# Editing a nanobody against an addiction module antitoxin

The target is an addiction module antitoxin from Pseudomonadota: MIKTSKFDAANYLKSPQAMADYLSEALATDDPEFICDALDTIARAKGMTQVAKETGLSRESLYKSLSGTTKPEFDTIRKVINSFGLRLVAEPIDKTEAA

The starting nanobody, numbered sequentially along its chain: EVQLVESGGGVVQPGRSLRLSCAASGFTFSSYAMHWVRQAPGKGLEWIGNIFASGTTIYNPSLKSLVTISRDDSTNTLYLQMNSLRAEDTAIYYCARGKSPFSLDLSELDSWGKGTLVTVSS

Computed backbone of the complex, before any changes:
Amino acid sequence: MIKTSKFDAANYLKSPQAMADYLSEALATDDPEFICDALDTIARAKGMTQVAKETGLSRESLYKSLSGTTKPEFDTIRKVINSFGLRLVAEPIDKTEAA
Amino acid sequence: EVQLVESGGGVVQPGRSLRLSCAASGFTFSSYAMHWVRQAPGKGLEWIGNIFASGTTIYNPSLKSLVTISRDDSTNTLYLQMNSLRAEDTAIYYCARGKSPFSLDLSELDSWGKGTLVTVSS
């Protein structure tokens, strides 16, 4: 039971490239609940205390914003993504690929 | 009901390659992220990697060069290709389903197969 941290796959989201790949998968679903879940997973991998510091949120507000049960402001989401070492970009939707 | 059945295990010599299969039934396989996890004798669980519904994979960095995960949604089958096997790769190999398309946390793997044993021995 206590050894779940060795097998916690979120701990493998330590590089910005791994975080970007994972978040991009969630973004491709275009489902805000899945997108929030991905952000929560990355934030837990990076450290909720550190993400809260960098975004200016309390840990409690950060948990709620990423829970999928609220509608956080875009500025909140932008700051969270930036705290991961990532920036937002826009890409056109490619309708020829199967999702 | 969800069923996951691993196959392809057995005794192999060091340096050889092995492909494991996981036959899935009882759910819409193409909609779920799928995972491989292993447990060596006397050790805890070790996550190998996953494959999302999209086909994108994330691997345990210590195993990344040795394994490849793939899926065939037309046959509801998950695969694990292992190359250059060593004695330390001896383990029970499990396939598992995530609760959501993006579950990475082991606590969010809600269905597990019974496992298939791989023994790497000369």
């Amino acid at each position: 039971m206590i050894k779940t941290s060795k097998f916690d796959a979120a701990n493998y989201l330590k590089s910005p490239q791994a975080m970007a790949d994972y978040l991009s998968e969630a973004l491709a679903t275009d489902d805000p609940e899945f997108i929030c879940d991905a952000l929560d997973t990355i934030a837990r991998a990076k450290g909720m205390t550190q993400v809260a510091k960098e975004t200016g949120l309390s840990r409690e507000s950060l948990y709620k914003s990423l829970s999928g049960t609220t509608k956080p402001e875009f500025d909140t989401i932008r700051k969270v993504i930036n705290s991961f070492g990532l920036r937002l970009v826009a890409e056109p939707i490619d309708k020829t690929e199967a999702a | 009901e969800v069923q996951l059945v691993e196959s392809g295990g057995g005794v192999v010599q060091p340096g050889r390659s092995l492909r494991l299969s996981c036959a899935a039934s009882g759910f819409t396989f193409s909609s779920y992220a799928m995972h491989w996890v292993r447990q060596a004798p006397g050790k805890g669980l070790e996550w190998i990697g996953n494959i999302f519904a999209s086909g994108t994979t994330i691997y345990n960095p210590s195993l990344k060069s040795l394994v490849t995960i793939s899926r065939d949604d037309s046959t509801n089958t998950l695969y694990l290709q292992m190359n250059s096997l060593r004695a330390e790769d001896t383990a029970i190999y499990y396939c598992a389903r995530g609760k959501s398309p993006f579950s990475l946390d082991l606590s969010e793997l809600d269905s597990w197969g019974k496992g298939t044993l791989v023994t790497v021995s000369s």

Every structure and binding outcome here is a computed prediction, not an experimental measurement.

## 1. Y59M

Y59M replaces an aromatic ring in the binder's CDR2 with a flexible chain. The starting design, our incumbent, has no reliable placement on the target, so its contacts are unknown. Does Y59M raise binding?

Prediction: It doesn't; modelled binding is flat. The placement stays uncertain, and Y59 remains.

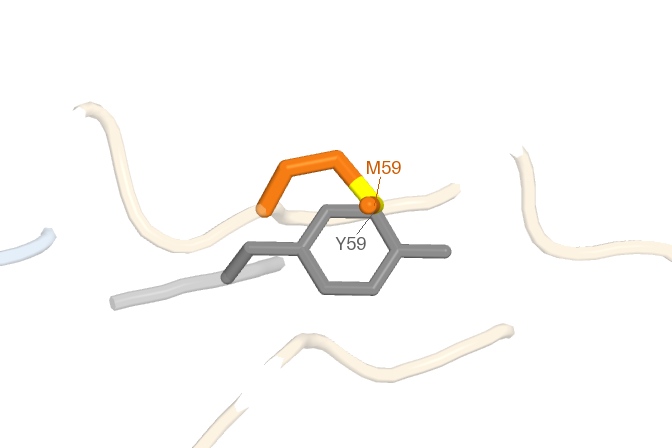
Y59M, with the old side chain gray and the new one orange; target residues, blue in close-ups, are too distant to appear. Dashes in these pictures mark polar contacts in a single prediction; some don't hold up in repeat predictions, and the text doesn't count them.

## 2. L104V and L106Q

Two CDR3 leucines with unknown partners become a smaller valine and a polar glutamine. Will the target be bound less tightly?

Prediction: No, about equally tightly, as computed. No clear pose emerges, and neither edit is kept.

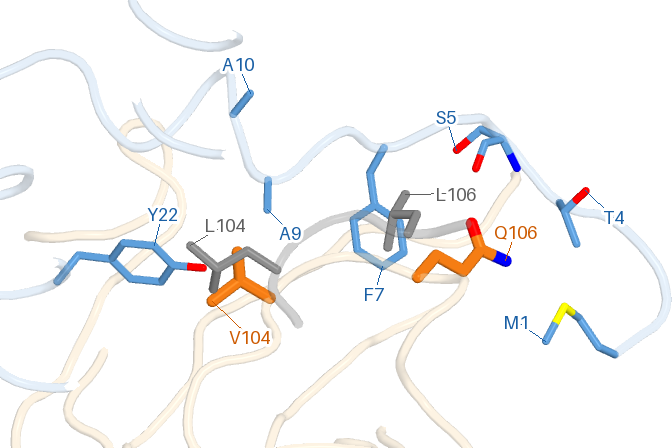
L104V and L106Q, with target residues including F7, A9 and Y22.

## 3. F52M

F52M trades a CDR2 ring, its contacts unresolved, for a similarly bulky hydrophobic chain. Is this design a stronger binder than the incumbent, or a weaker one?

Prediction: Neither; it is expected to bind equivalently. The methionine cannot be placed reliably either, and F52 stays.

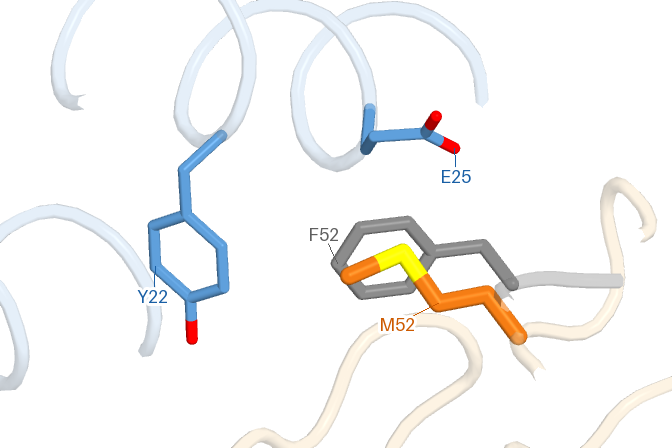
F52M beside target Y22 and E25.

## 4. F52V

F52V puts a short, branched side chain at the same position. Does binding improve over the incumbent?

Prediction: No, predicted binding declines, and the edit is dropped. Contacts remain uncertain, but since methionine is tolerated, valine may simply lack reach.

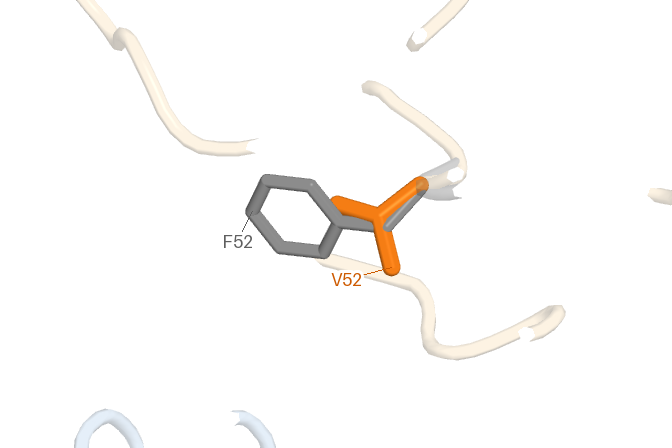
F52V, with the old binder laid onto the new pose and no target residue near enough to draw.

## 5. S100N

In CDR3, a serine with no established partner becomes a larger amide. Can you say whether S100N raises binding?

Prediction: It doesn't; computed binding is level. The new asparagine rests against target F34, but that contact brings no clear gain, and the incumbent stands.

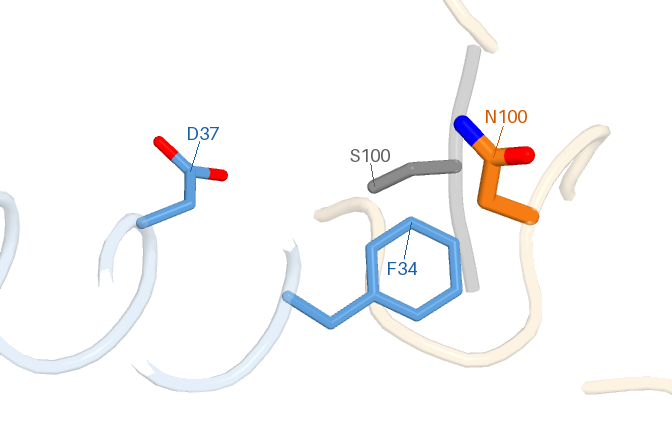
S100N beside target F34 and D37.

## 6. P101M and L104G

These edits remove a rigid proline and a hydrophobic leucine from CDR3, neither with known contacts. Will the target be held less tightly?

Prediction: Yes, the modelled hold is weaker, so both are discarded. The loop may become too floppy, though there is no dependable pose to support that idea.

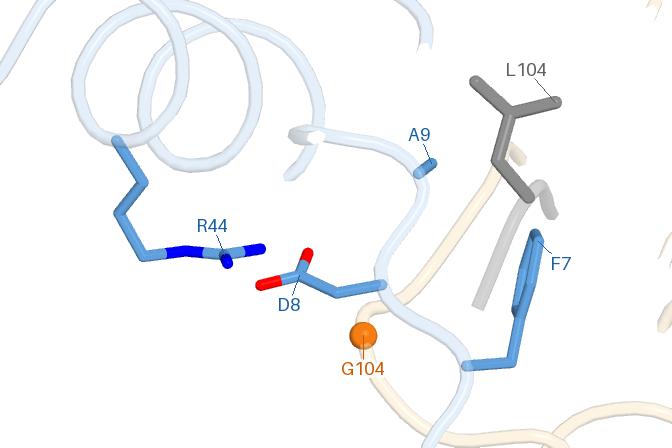
L104G near target F7, D8, A9 and R44, with the old binder laid onto the new pose.

## 7. S54E and L106S

S54E adds a negative charge to CDR2, while L106S makes a CDR3 side chain small and polar. What the originals touch is unclear. Which describes this design, stronger or weaker?

Prediction: A weaker binder is expected, and the incumbent stays. With the pose unresolved, either edit could be responsible.

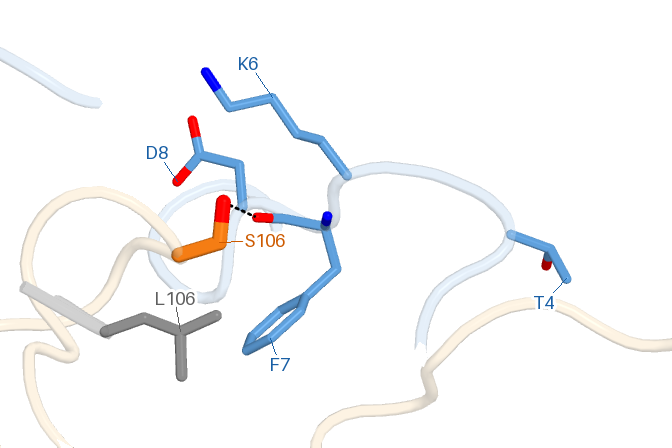
L106S with target T4, K6, F7 and D8.

## 8. I58N and P101F

I58N makes a hydrophobic CDR2 position polar, and P101F puts an aromatic ring in CDR3. Neither old residue has settled contacts. Has binding improved?

Prediction: No, computed binding has declined, and both edits are set aside. No trustworthy contacts explain the drop.

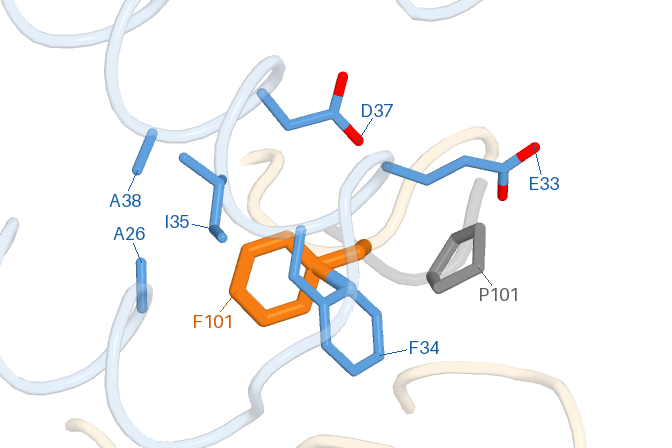
P101F near target A26, F34 and D37, with the old binder laid onto the new pose.

## 9. F52L, L104N and L106V

Here CDR2's F52 and CDR3's L106 shrink while L104 turns polar, all with their partners undetermined. Does the combination raise binding?

Prediction: It doesn't; it lowers predicted binding and is not kept. Lost hydrophobic surface is a plausible cause, but the pose is too uncertain to tell.

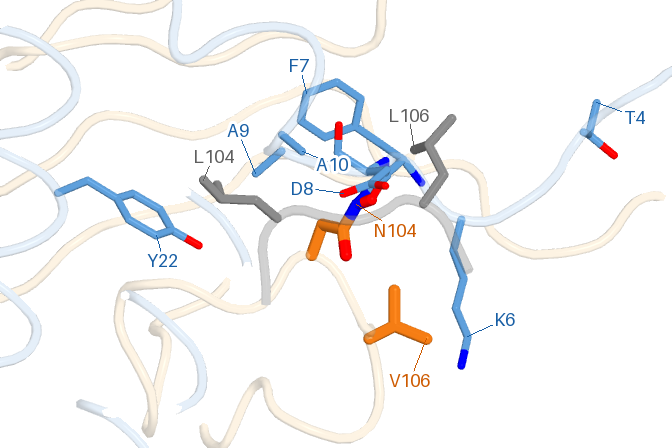
L104N and L106V, with target residues including F7, A9 and Y22.

## 10. S100V, F102Y and L104P

Three CDR3 residues without defined contacts change, adding a branched side chain, a ring hydroxyl and a backbone constraint. Will the target be bound less tightly?

Prediction: No, expected binding is about the same. The placement remains doubtful, and the starting design is still the incumbent.

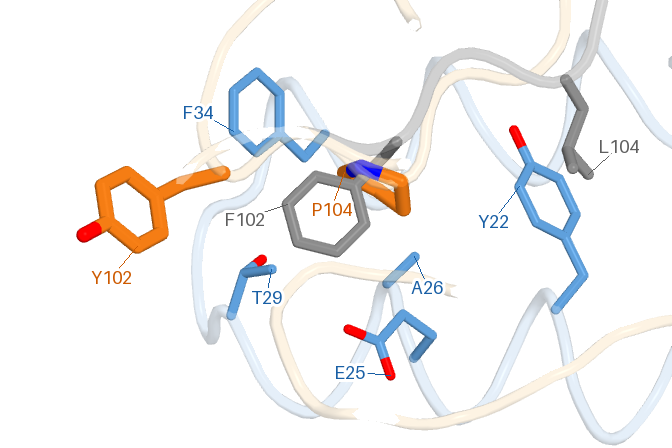
L104P and F102Y near target Y22, E25 and F34, with the old binder laid onto the new pose.

## 11. T56I, S100R and F102I

T56I makes CDR2 more hydrophobic. In CDR3, S100R adds a positive charge and F102I exchanges a ring for a branched chain. The old residues' partners are unknown. Is this a stronger binder or a weaker one?

Prediction: A stronger one, as modelled, and it becomes the incumbent with all three edits.

Binder I56 lies against target D21 and E25. Binder R100 leans on target F34 and forms a salt bridge with target D37. Binder I102 nestles among target Y22, A26 and F34, with a backbone hydrogen bond to that tyrosine. A charge pair beside a hydrophobic fit probably helps fix the pose, though no single edit can take the credit.

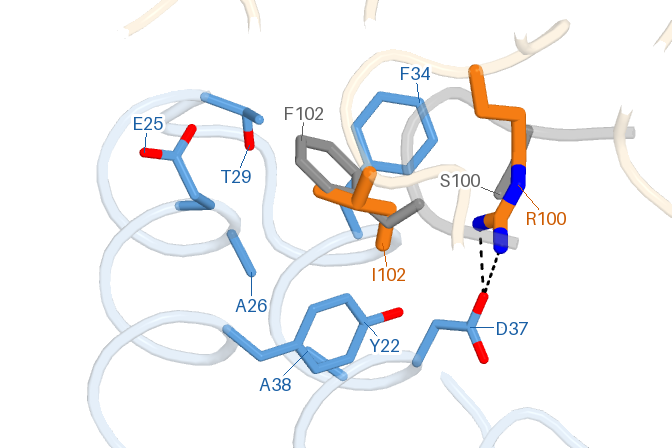
F102I and S100R, with target residues including Y22, A26, F34 and D37.

## 12. F52Y

In the new incumbent, CDR2's F52 sits against target Y22 and E25. F52Y adds a hydroxyl to its ring. Does this version bind better?

Prediction: No, computed binding is on a par, so F52 stays. Tyrosine keeps the same partners, and binder I102 picks up contact with target E25. The hydroxyl seems to add little to the ring's packing.

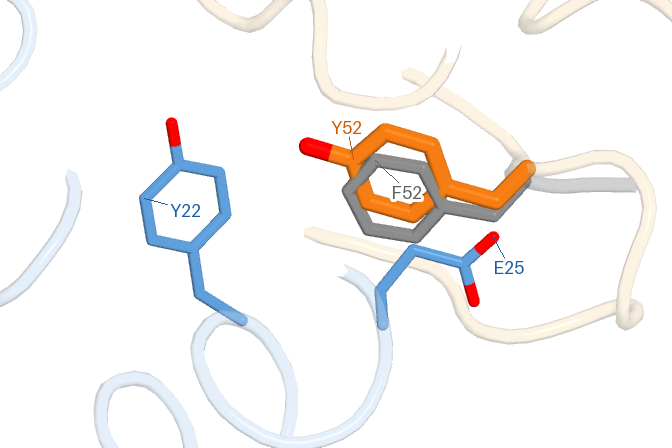
F52Y beside target Y22 and E25.

## 13. D105G

CDR3's D105 rests on target F7. D105G removes its acidic side chain entirely. Does that raise binding?

Prediction: It does, by a large predicted margin, making this the incumbent.

The glycine only grazes target D8 and Y12, but the backbones of binder L106 and S107 now hydrogen-bond to target D8. Meanwhile, binder L106 loses its packing against target F7, as does binder W112 against target I2. Removing the aspartate may relieve repulsion from the target's acidic D8, and glycine's flexibility may let the loop settle more comfortably.

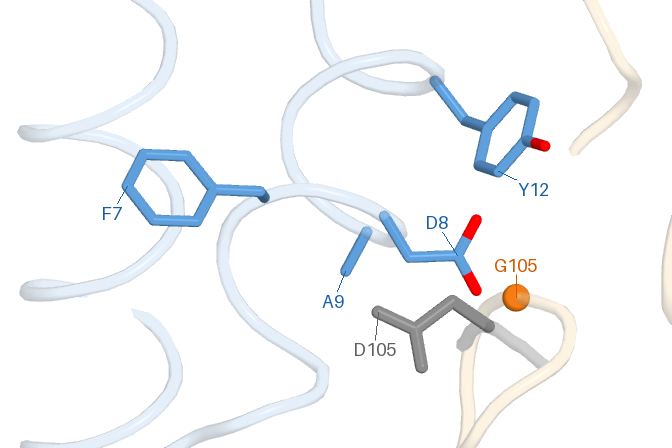
D105G with target F7, D8, A9 and Y12.

## 14. I58R, R100N and E108K

CDR2's I58 touches target Y22. In CDR3, R100 engages target F34 and D37, and E108 meets target S5. These edits put positive charges at positions 58 and 108 and remove the one at 100. Will the target be held less tightly?

Prediction: Yes, far less tightly, as computed. None is kept.

The pose shifts. Binder R58 hydrogen-bonds to target Y12 and the backbone of target D21, while binder K108 forms salt bridges with target D37 and D40. Binder N100 still touches target F34 but offers D37 a hydrogen bond in place of a salt bridge. Some packing appears elsewhere, yet hydrogen bonds from binder S54 to target E25 and binder L106 to target D8 vanish. Those losses may outweigh the gains, but the contacts alone don't explain so large a fall.

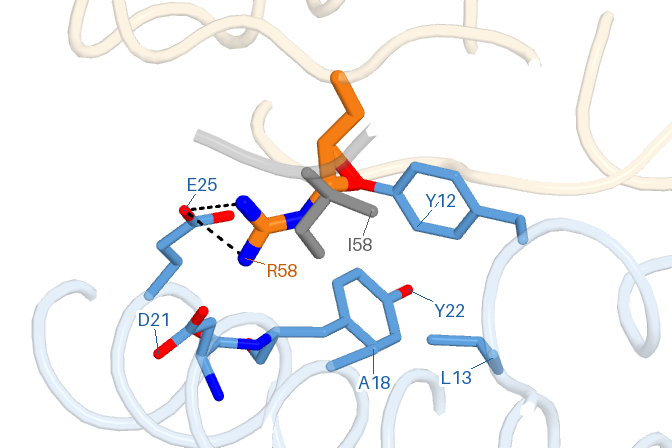
I58R, with target residues including Y12, D21 and Y22.

## 15. T57Y, R100Y and E108I

CDR2's T57, which just brushes target D21, becomes tyrosine. So does binder R100, the partner of target F34 and D37, while binder E108, against target S5, turns hydrophobic. Is this design stronger or weaker than the incumbent?

Prediction: Far weaker in modelled binding, and it is discarded. The binder no longer has a reliable placement. Losing the arginine's salt bridge is a reasonable suspect, as in design 14, though neither design isolates it.

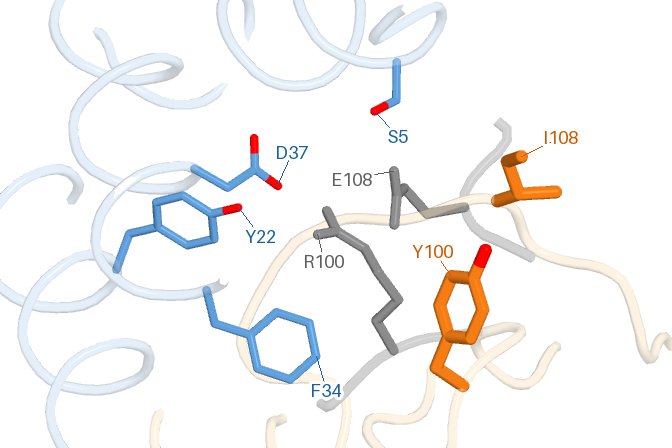
R100Y and E108I near target S5, Y22, F34 and D37, with the variant laid onto the earlier design's pose.

## 16. T57S and L106P

T57S trims the CDR2 residue skimming target D21. L106P puts proline in CDR3 where the leucine's backbone hydrogen-bonds to target D8. Compared with the incumbent, has binding improved?

Prediction: Yes, predicted binding has improved, and both edits are kept.

Binder S57 still hardly reaches target D21, while binder P106 presses against target F7 and Y12. Binder I58, P61 and L104 gain contacts with target L13, K14 and Y12, respectively. The backbone hydrogen bonds from binder positions 106 and 107 to target D8 disappear. Proline may shape the loop for packing that repays this loss, although serine's share cannot be separated.

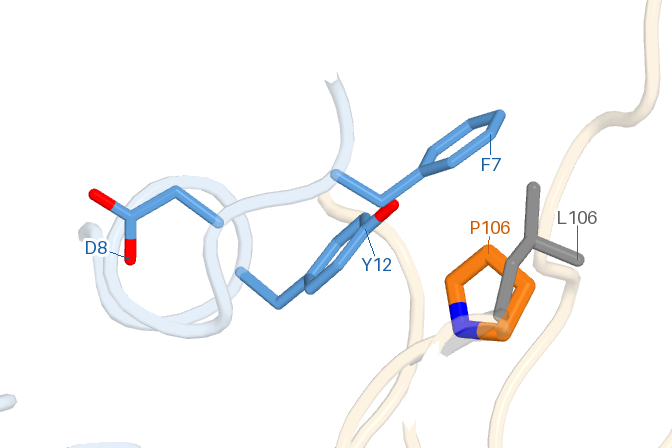
L106P with target F7, D8 and Y12.

## What this target wants from a binder

The best design carries T56I, T57S, S100R, F102I, D105G and L106P. It has a confidently modelled interface and is predicted to bind far better than the start.

Its sequence: EVQLVESGGGVVQPGRSLRLSCAASGFTFSSYAMHWVRQAPGKGLEWIGNIFASGISIYNPSLKSLVTISRDDSTNTLYLQMNSLRAEDTAIYYCARGKRPISLGPSELDSWGKGTLVTVSS

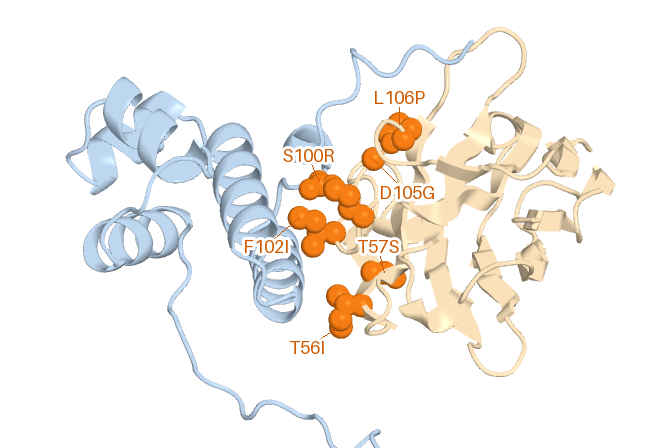
The final complex, with the target pale blue, the binder pale orange and side chains that differ from the start as orange spheres.

The predictions favor hydrophobic CDR3 side chains around the target's aromatic residues. Binder P101 and I102 cover target F34, I102 and L104 meet target Y22, and P106 lies on target F7 and Y12. Alongside that packing, they favor arginine at binder position 100, paired with target D37. Glycine in place of aspartate at binder position 105 is the only gain traced to a single edit.

In CDR2, they favor a bulky side chain at 52, either phenylalanine or tyrosine, against target Y22 and E25. Binder S54 hydrogen-bonds to that glutamate, while I56 and I58 add packing. The framework contributes too: its L45 and W112 meet target I2, and its W47, N60 and P61 meet target Y12.

The predictions disfavor valine at binder position 52. More tentatively, because the edits come in groups, they argue against replacing binder R100 or P101, making I58 polar, or putting glycine or asparagine at 104. Extra salt bridges are no guarantee of better predicted binding when the pose shifts and existing contacts are lost.